Client: The target is a sigma-70 family RNA polymerase sigma factor from a Bacteroidales bacterium.

Target sequence: MIKTEIYKLSDEELITLVVKNHPHAMSCIVDRYKGMVFTLSFRILKNQLDAEEAAQDSFIKAFNSISSFRFDCKFSTWLYRICYNNAVSKSRGFKPIQIDVDTKYDLQVDSANALDSLSAKDRAKFLNKAMESLESEESALLTLYYVDGESVSDISSITNLSESNVKVKLHRARKHLYSLLNVLLKEEVSMLL

Starting binder: MSKKEAEEELEKREFEKKSSFLKSEIEKAKKEGKNYTPLLIRLWFTEFIYYDVLLNGYDMFSA

Predicted complex (target, then binder):
Amino acid sequence: MIKTEIYKLSDEELITLVVKNHPHAMSCIVDRYKGMVFTLSFRILKNQLDAEEAAQDSFIKAFNSISSFRFDCKFSTWLYRICYNNAVSKSRGFKPIQIDVDTKYDLQVDSANALDSLSAKDRAKFLNKAMESLESEESALLTLYYVDGESVSDISSITNLSESNVKVKLHRARKHLYSLLNVLLKEEVSMLL
Amino acid sequence: MSKKEAEEELEKREFEKKSSFLKSEIEKAKKEGKNYTPLLIRLWFTEFIYYDVLLNGYDMFSA
Repeated sequence: MIKTEIYKLSDEELITLVVKNHPHAMSCIVDRYKGMVFTLSFRILKNQLDAEEAAQDSFIKAFNSISSFRFDCKFSTWLYRICYNNAVSKSRGFKPIQIDVDTKYDLQVDSANALDSLSAKDRAKFLNKAMESLESEESALLTLYYVDGESVSDISSITNLSESNVKVKLHRARKHLYSLLNVLLKEEVSMLL
Repeated sequence: MSKKEAEEELEKREFEKKSSFLKSEIEKAKKEGKNYTPLLIRLWFTEFIYYDVLLNGYDMFSA
């Protein structure tokens, strides 16, 4: 049971085993969350080496304090709060690449159709570039909501923003993303034609 | 050797160097009865970055 079936256990069951120093349980938790913890760190820090270090530090912090996890929220919410706080603390002084946002609101309507005409690889390329230009908070909120599928309530807990604040910021972040995508796609579409 | 091939070789060398160092430090910590959990996490992430992110182009939008 321990070896091949451990990957079927709930987070709560795995955490119990980690507290008891079960080495395979810890590896399983890392395997489940490494992708999202790295992604969230990268969206905030905008640098792969910094994101790798931050992601590693986040797991180390989480396991050092895992016995204080009280099961009163999802483990993912608790872990992503550690990750978010760690990455934000490291991100001080970062300035995103500036693209003229006022002009981009006029271009927002065209981005959905142009994205649909691209391959999945090319679409991801443009989305990644646009995400790099967003404020760290905006890119993190979009990632938590759209990539991981966290509820507004859980995002509120992760970021320490009110639920109404999360909704407003998600709305604004979506608009900024589409504006950035329009600019990037306009430049690339002229080459694709 | 192309510029792209040179970058891939450098990434491979850095991975092998860092991975070997971490494995050595884990074995040393085990022998000394020290906590090696941080070293395990760093090794697992070194492998994730090289195999999934660098080699396979990990898709941050399907995490």

Consultant: Every structure and outcome here is computed rather than measured.

Client: Is Y58V in the binder likely to harm binding?

Consultant: Yes, it is likely harmful. Y58, in the binder's tail loop, lies against target G35 and hydrogen bonds to its backbone. The variant has no reliable pose, perhaps because valine cannot cover that flat spot as a ring does. The starting binder remains the current lead.

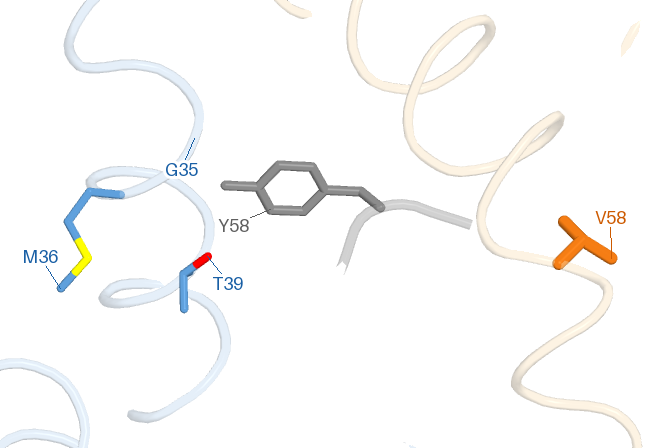
Y58V overlaid on the earlier pose near target G35, M36 and T39, with the old side chain gray, the new orange and target residues blue. Each close-up shows one of several predicted models, with close polar atoms joined by dashes; the text goes by what most predictions agree on, which may be fewer bonds.

Client: Does binding survive F48I+L54Q+M60L intact?

Consultant: No, it is predicted to weaken. F48 on binder helix 2 covers target K34, G35 and F38, L54 grazes target Q48, and tail residue M60 meets target F38, T39, F42 and R43. The variant cannot be placed confidently, and no single mutation can be blamed. None is kept.

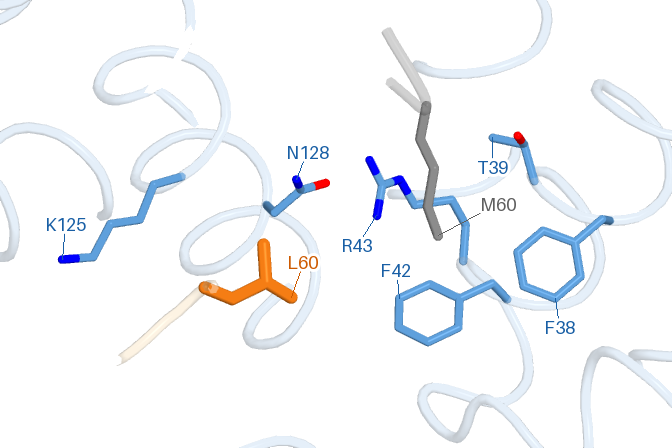
M60L overlaid on the earlier pose near target F38, T39, F42 and R43.

Client: What does V53S+L54Y+M60N do to complex formation?

Consultant: It is predicted to leave it about the same, though in another pose. Binder V53 rests on target F38 beforehand. The polar S53 and N60 find no lasting contact, while Y54 settles on target F42, possibly compensating. The current lead stays.

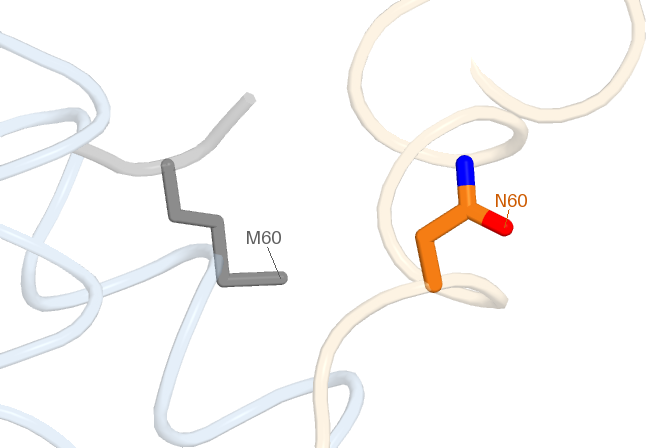
M60N with the old binder overlaid on the new pose, and no target residue close enough to draw.

Client: Is R42V likely to be harmful?

Consultant: No, it is predicted to help greatly. R42 on binder helix 2 lies against target Q56, whereas valine only brushes Q56 and I60. Those contacts don't explain so large a gain. This design becomes the current lead.

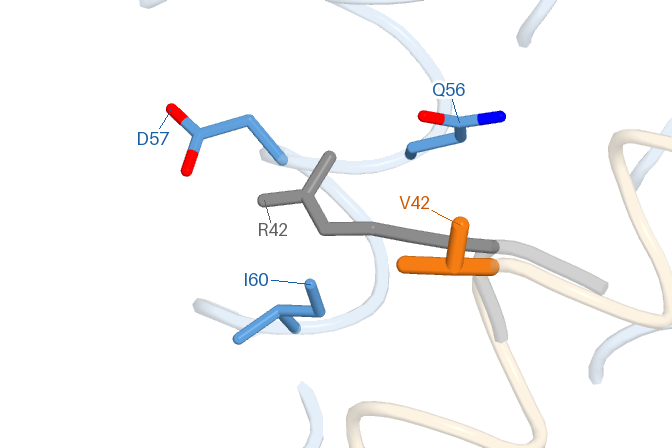
R42V beside target Q56, D57 and I60.

Client: Does binding hold up under V42Y+A63Y?

Consultant: No, it weakens in the prediction. Both tyrosines turn glancing contacts into fuller ones, Y42 with target Q56 and I60, and Y63, at the binder's tip, with target V147. More contact need not mean a better fit, though either ring could be responsible. Both are dropped.

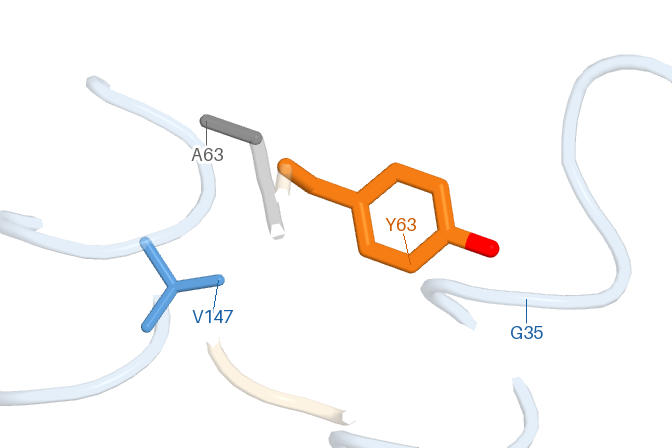
A63Y beside target G35 and V147.

Client: What is the outlook for the complex with F45L+T46S+V53A?

Consultant: It is predicted to be strongly disfavoured, with no dependable pose. On binder helix 2, F45 spans target K34, F38, A55, Q56 and F59, T46 skims target E52 and Q56, and V53 meets target F38. Shrinking all three may remove too much packing at once. The current lead stands.

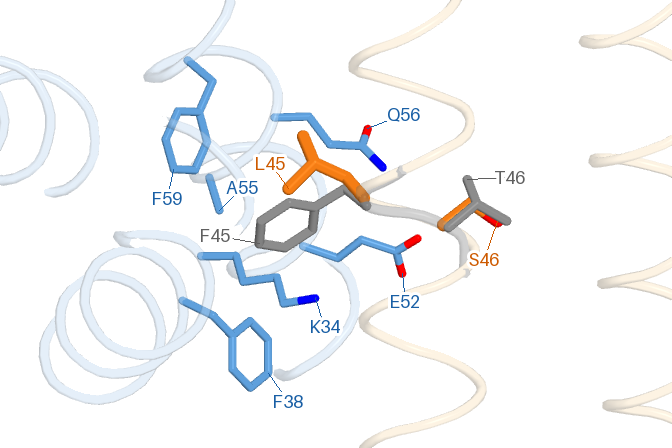
F45L and T46S overlaid on the earlier pose near target K34, F38, Q56 and F59.

Client: Would T37L be likely to hurt binding?

Consultant: Yes, likely severely. T37, near the start of binder helix 2, sits against target F63 in the current lead. Leucine is larger and lacks the hydroxyl, and either difference might explain why no convincing pose emerges. Threonine stays.

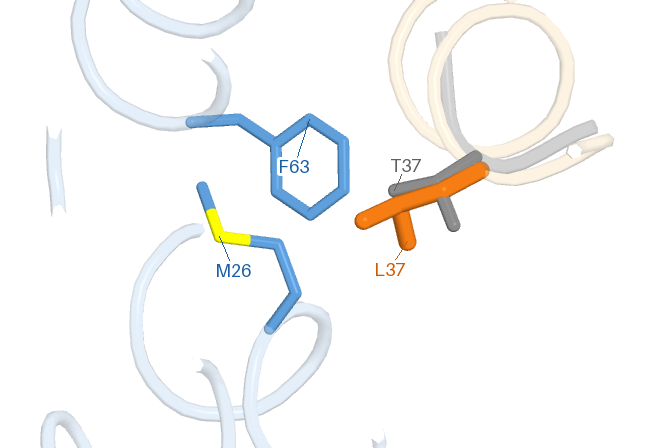
T37L overlaid on the earlier pose near target M26 and F63.

Client: Does binding come through V53M+F61L+A63I intact?

Consultant: No, it is predicted to weaken sharply, and the pose changes. Binder residue 53 leaves target F38 for light contacts around G35. Tail residue 61 abandons target L127, N128 and M131 to graze Q56, and I63 lands on target V30, Q56 and F59. Losing the tail's anchorage may be the cost, but the mutations cannot be separated, and all are discarded.

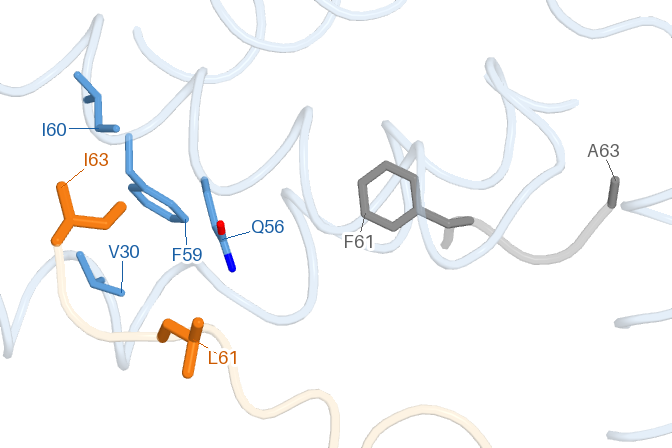
F61L and A63I near target V30, Q56, F59 and I60, with the old binder overlaid on the new pose.

Client: How should T37F affect complex formation?

Consultant: It is predicted to be heavily disfavoured. A ring might seem a natural partner for target F63, but threonine's contact there gives way to no trustworthy pose. As with leucine, the position may lack room. The current lead is unchanged.

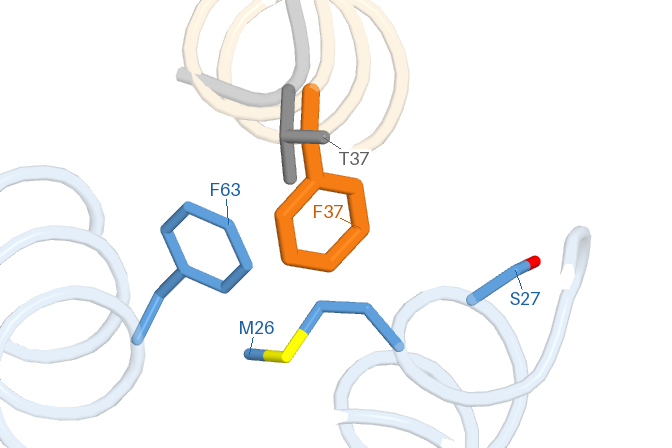
T37F overlaid on the earlier pose near target M26, S27 and F63.

Client: Is I41F likely to damage binding?

Consultant: Yes, the predicted damage is large. I41 on binder helix 2 nestles among target M26, F59, I60 and F63. With phenylalanine the pose shifts, and the ring meets target Y146, R174 and L177 instead. The original hydrophobic pocket probably suits isoleucine's shape better, so I41 stays.

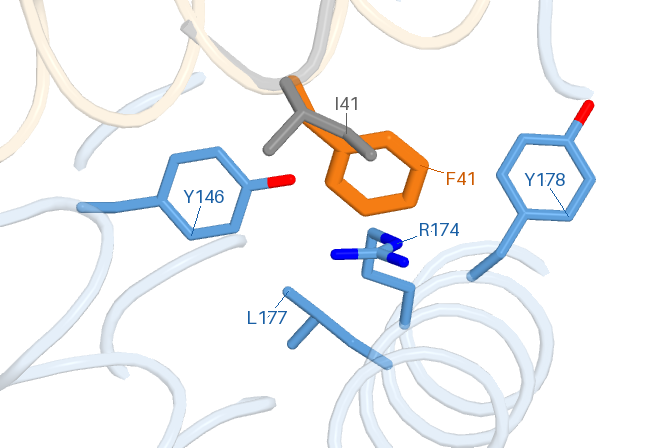
I41F near target Y146, R174 and L177, with the old binder overlaid on the new pose.

Client: Does binding withstand T37I?

Consultant: No, it is expected to weaken greatly, again without a credible pose. Isoleucine keeps threonine's branching, so that alone is not enough beside target F63. All three replacements suggest a need for small size, the hydroxyl, or both. T37 is retained.

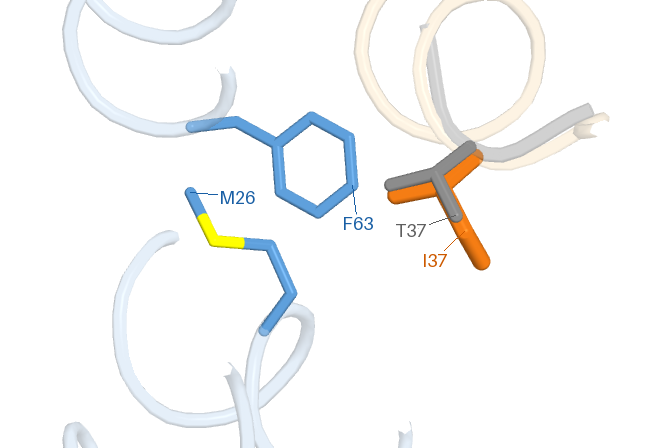
T37I overlaid on the earlier pose near target M26 and F63.

Client: What is the forecast for N35V+V42H?

Consultant: Complex formation is predicted to be strongly disfavoured. N35, in the loop before binder helix 2, just reaches target F63, and V42 lightly touches target Q56 and I60. The variant has no settled pose, and such slight contacts don't explain that. Neither mutation is kept.

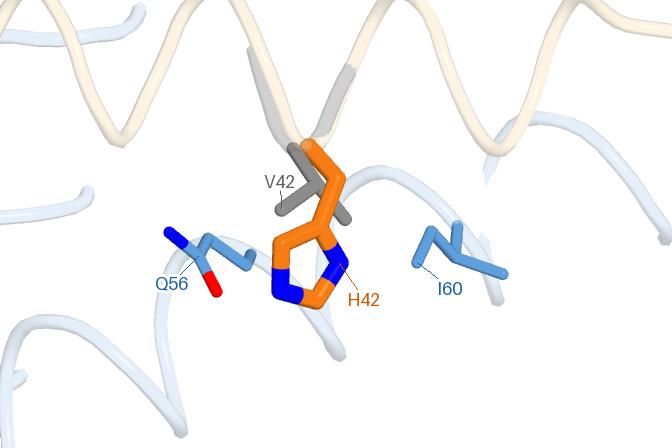
V42H overlaid on the earlier pose near target Q56 and I60.

Client: Is M60I likely to be detrimental?

Consultant: Yes, likely very much so. Isoleucine keeps methionine's contacts with target T39, F42 and R43 but loses F38, while binder F61 picks up target V147. A shorter, branched side chain may fit this surface less well than flexible methionine, which stays.

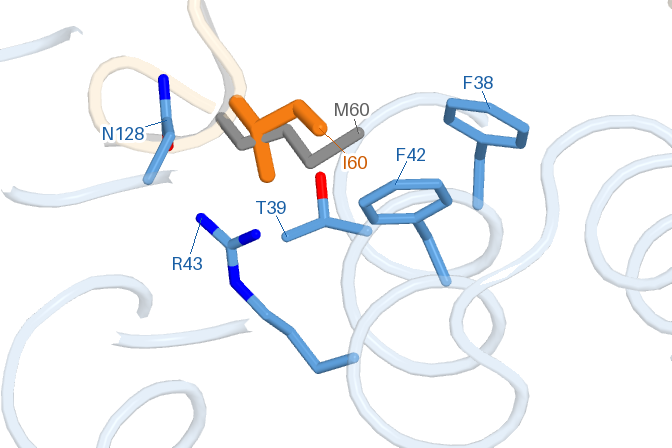
M60I beside target F38, T39, F42 and R43.

Client: Does binding survive F45I?

Consultant: Yes, and it is predicted to improve. Isoleucine keeps target Q56 and F59 while giving up K34, F38 and A55. Fewer contacts don't explain a gain, though a compact side chain might let the helix seat more comfortably. The earlier leucine came with other mutations, so it is no clean comparison. This is now the current lead.

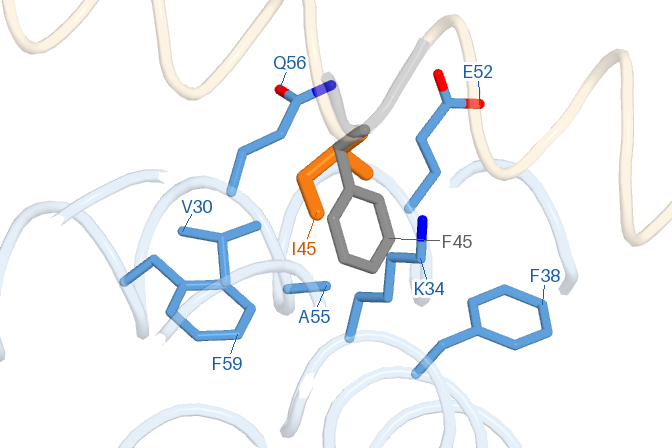
F45I among target K34, F38, A55, Q56 and F59.

Client: What should W44D+F61L do to the complex?

Consultant: Its formation is predicted to be favoured. W44 on binder helix 2 covers target M26, S27 and V30. Aspartate instead hydrogen bonds to S27, although it sits near the like charge of target D31. L61 keeps target L127 and N128 and trades M131 for A124. Binder N35 and T37 also gain contact with target F63, and I41 with M26, suggesting a snugger helix. Neither mutation can take sole credit, and both enter the current lead.

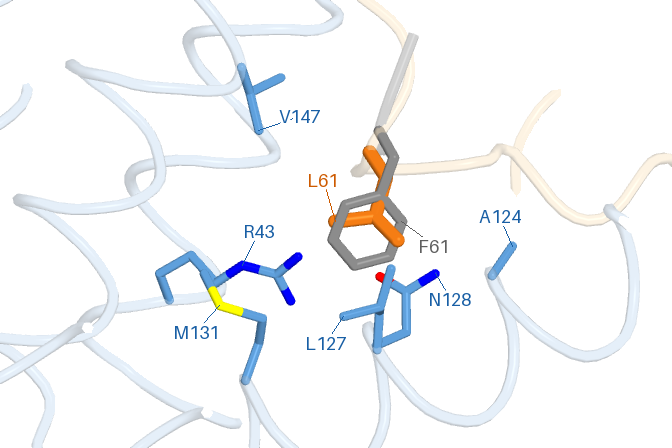
F61L beside target A124, L127, N128 and M131.

Client: Is V42I likely to harm binding?

Consultant: No, it is likely neutral. The extra carbon firms up valine's faint contact with target Q56 and I60, but added hydrophobic surface here appears to buy little. The current lead keeps valine.

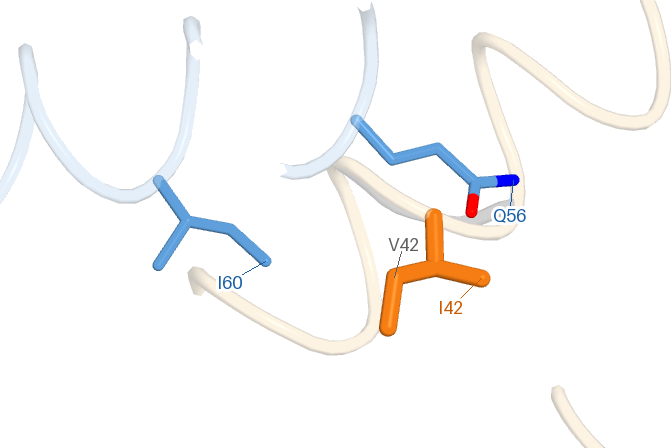
V42I beside target Q56 and I60.

Client: Does binding remain intact with V42M?

Consultant: Yes, it is predicted to stay about level. M42 lies against target Q56 and I60, with a backbone hydrogen bond to Q56, and binder T46 also bonds to Q56. However, binder D44 and D59 lose their hydrogen bonds to target S27 and N128. The gains and losses may cancel, and the mutation is not adopted.

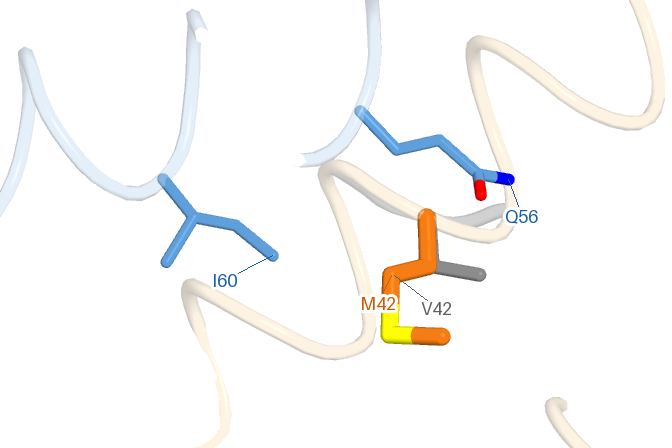
V42M beside target Q56 and I60.

Client: How does complex formation fare with L40I+V42R+Y58F?

Consultant: It is predicted to be favoured. On binder helix 2, residue 40 goes from skimming target P23 and S27 to S27 alone. Unlike valine, R42 sits firmly on target Q56 and I60, hydrogen bonds to Q56 and forms a salt bridge with target D57. F58 keeps target G35 and adds F38, so the hydroxyl seems dispensable. Binder I45 gains target V30, T46 bonds to target Q56, and D44 is no longer close to target D31.

Removing arginine helped earlier, so its value may depend on its surroundings, though this design does not isolate it. All three mutations are kept.

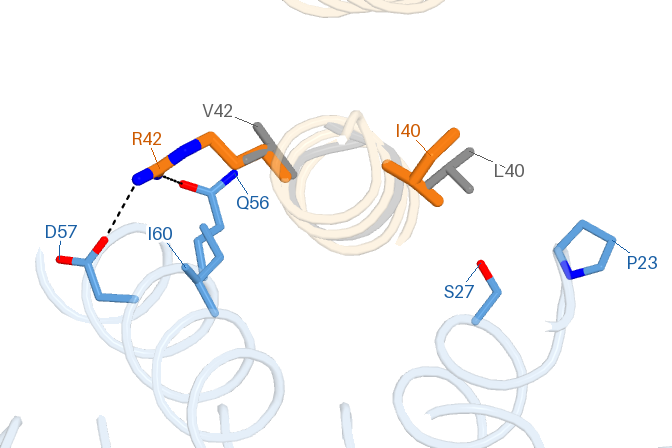
V42R and L40I near target P23, S27, Q56, D57 and I60.

Client: Which design is best overall?

Consultant: That one. It carries L40I+W44D+F45I+Y58F+F61L, with R42 restored, and is predicted to bind far better than the starting binder, with a confidently modelled interface.

Its sequence: MSKKEAEEELEKREFEKKSSFLKSEIEKAKKEGKNYTPLIIRLDITEFIYYDVLLNGFDMLSA

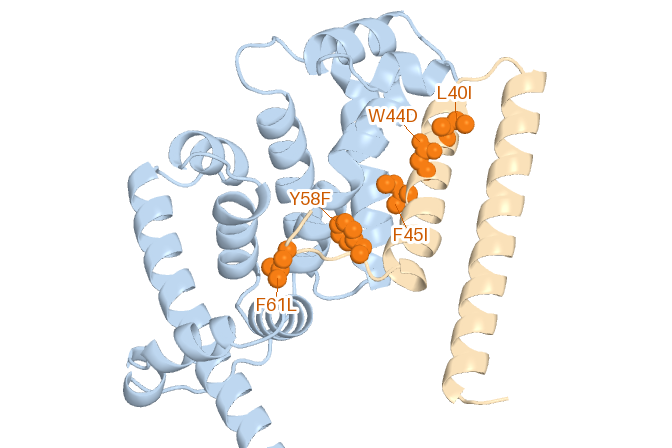
The whole final complex, with the target pale blue, the binder pale orange and side chains that differ from the start as orange spheres.

Client: What does this target want from a binder?

Consultant: The predictions favour a helix that presents compact side chains to the target's hydrophobic patch at M26, V30, F59, I60 and F63. That means threonine at binder position 37, with P38 alongside, and isoleucine at 41 and 45. Further along, binder F48, I49 and V53 cover target F38.

Polar partners line the edges, with binder K18 meeting target E52, D44 meeting S27, T46 meeting Q56, and R42 meeting Q56 and D57. Position 42 depends on context, and valine, isoleucine and methionine serve about equally in the same background.

In the tail, the predictions favour an aromatic ring at 58 over target G35, methionine at 60 against target T39, F42 and R43, and a hydrophobic residue such as leucine at 61 against target A124, L127 and N128. They argue against larger hydrophobic residues at 37, phenylalanine at 41, valine at 58 and isoleucine at 60, and against adding bulk merely to make more contact.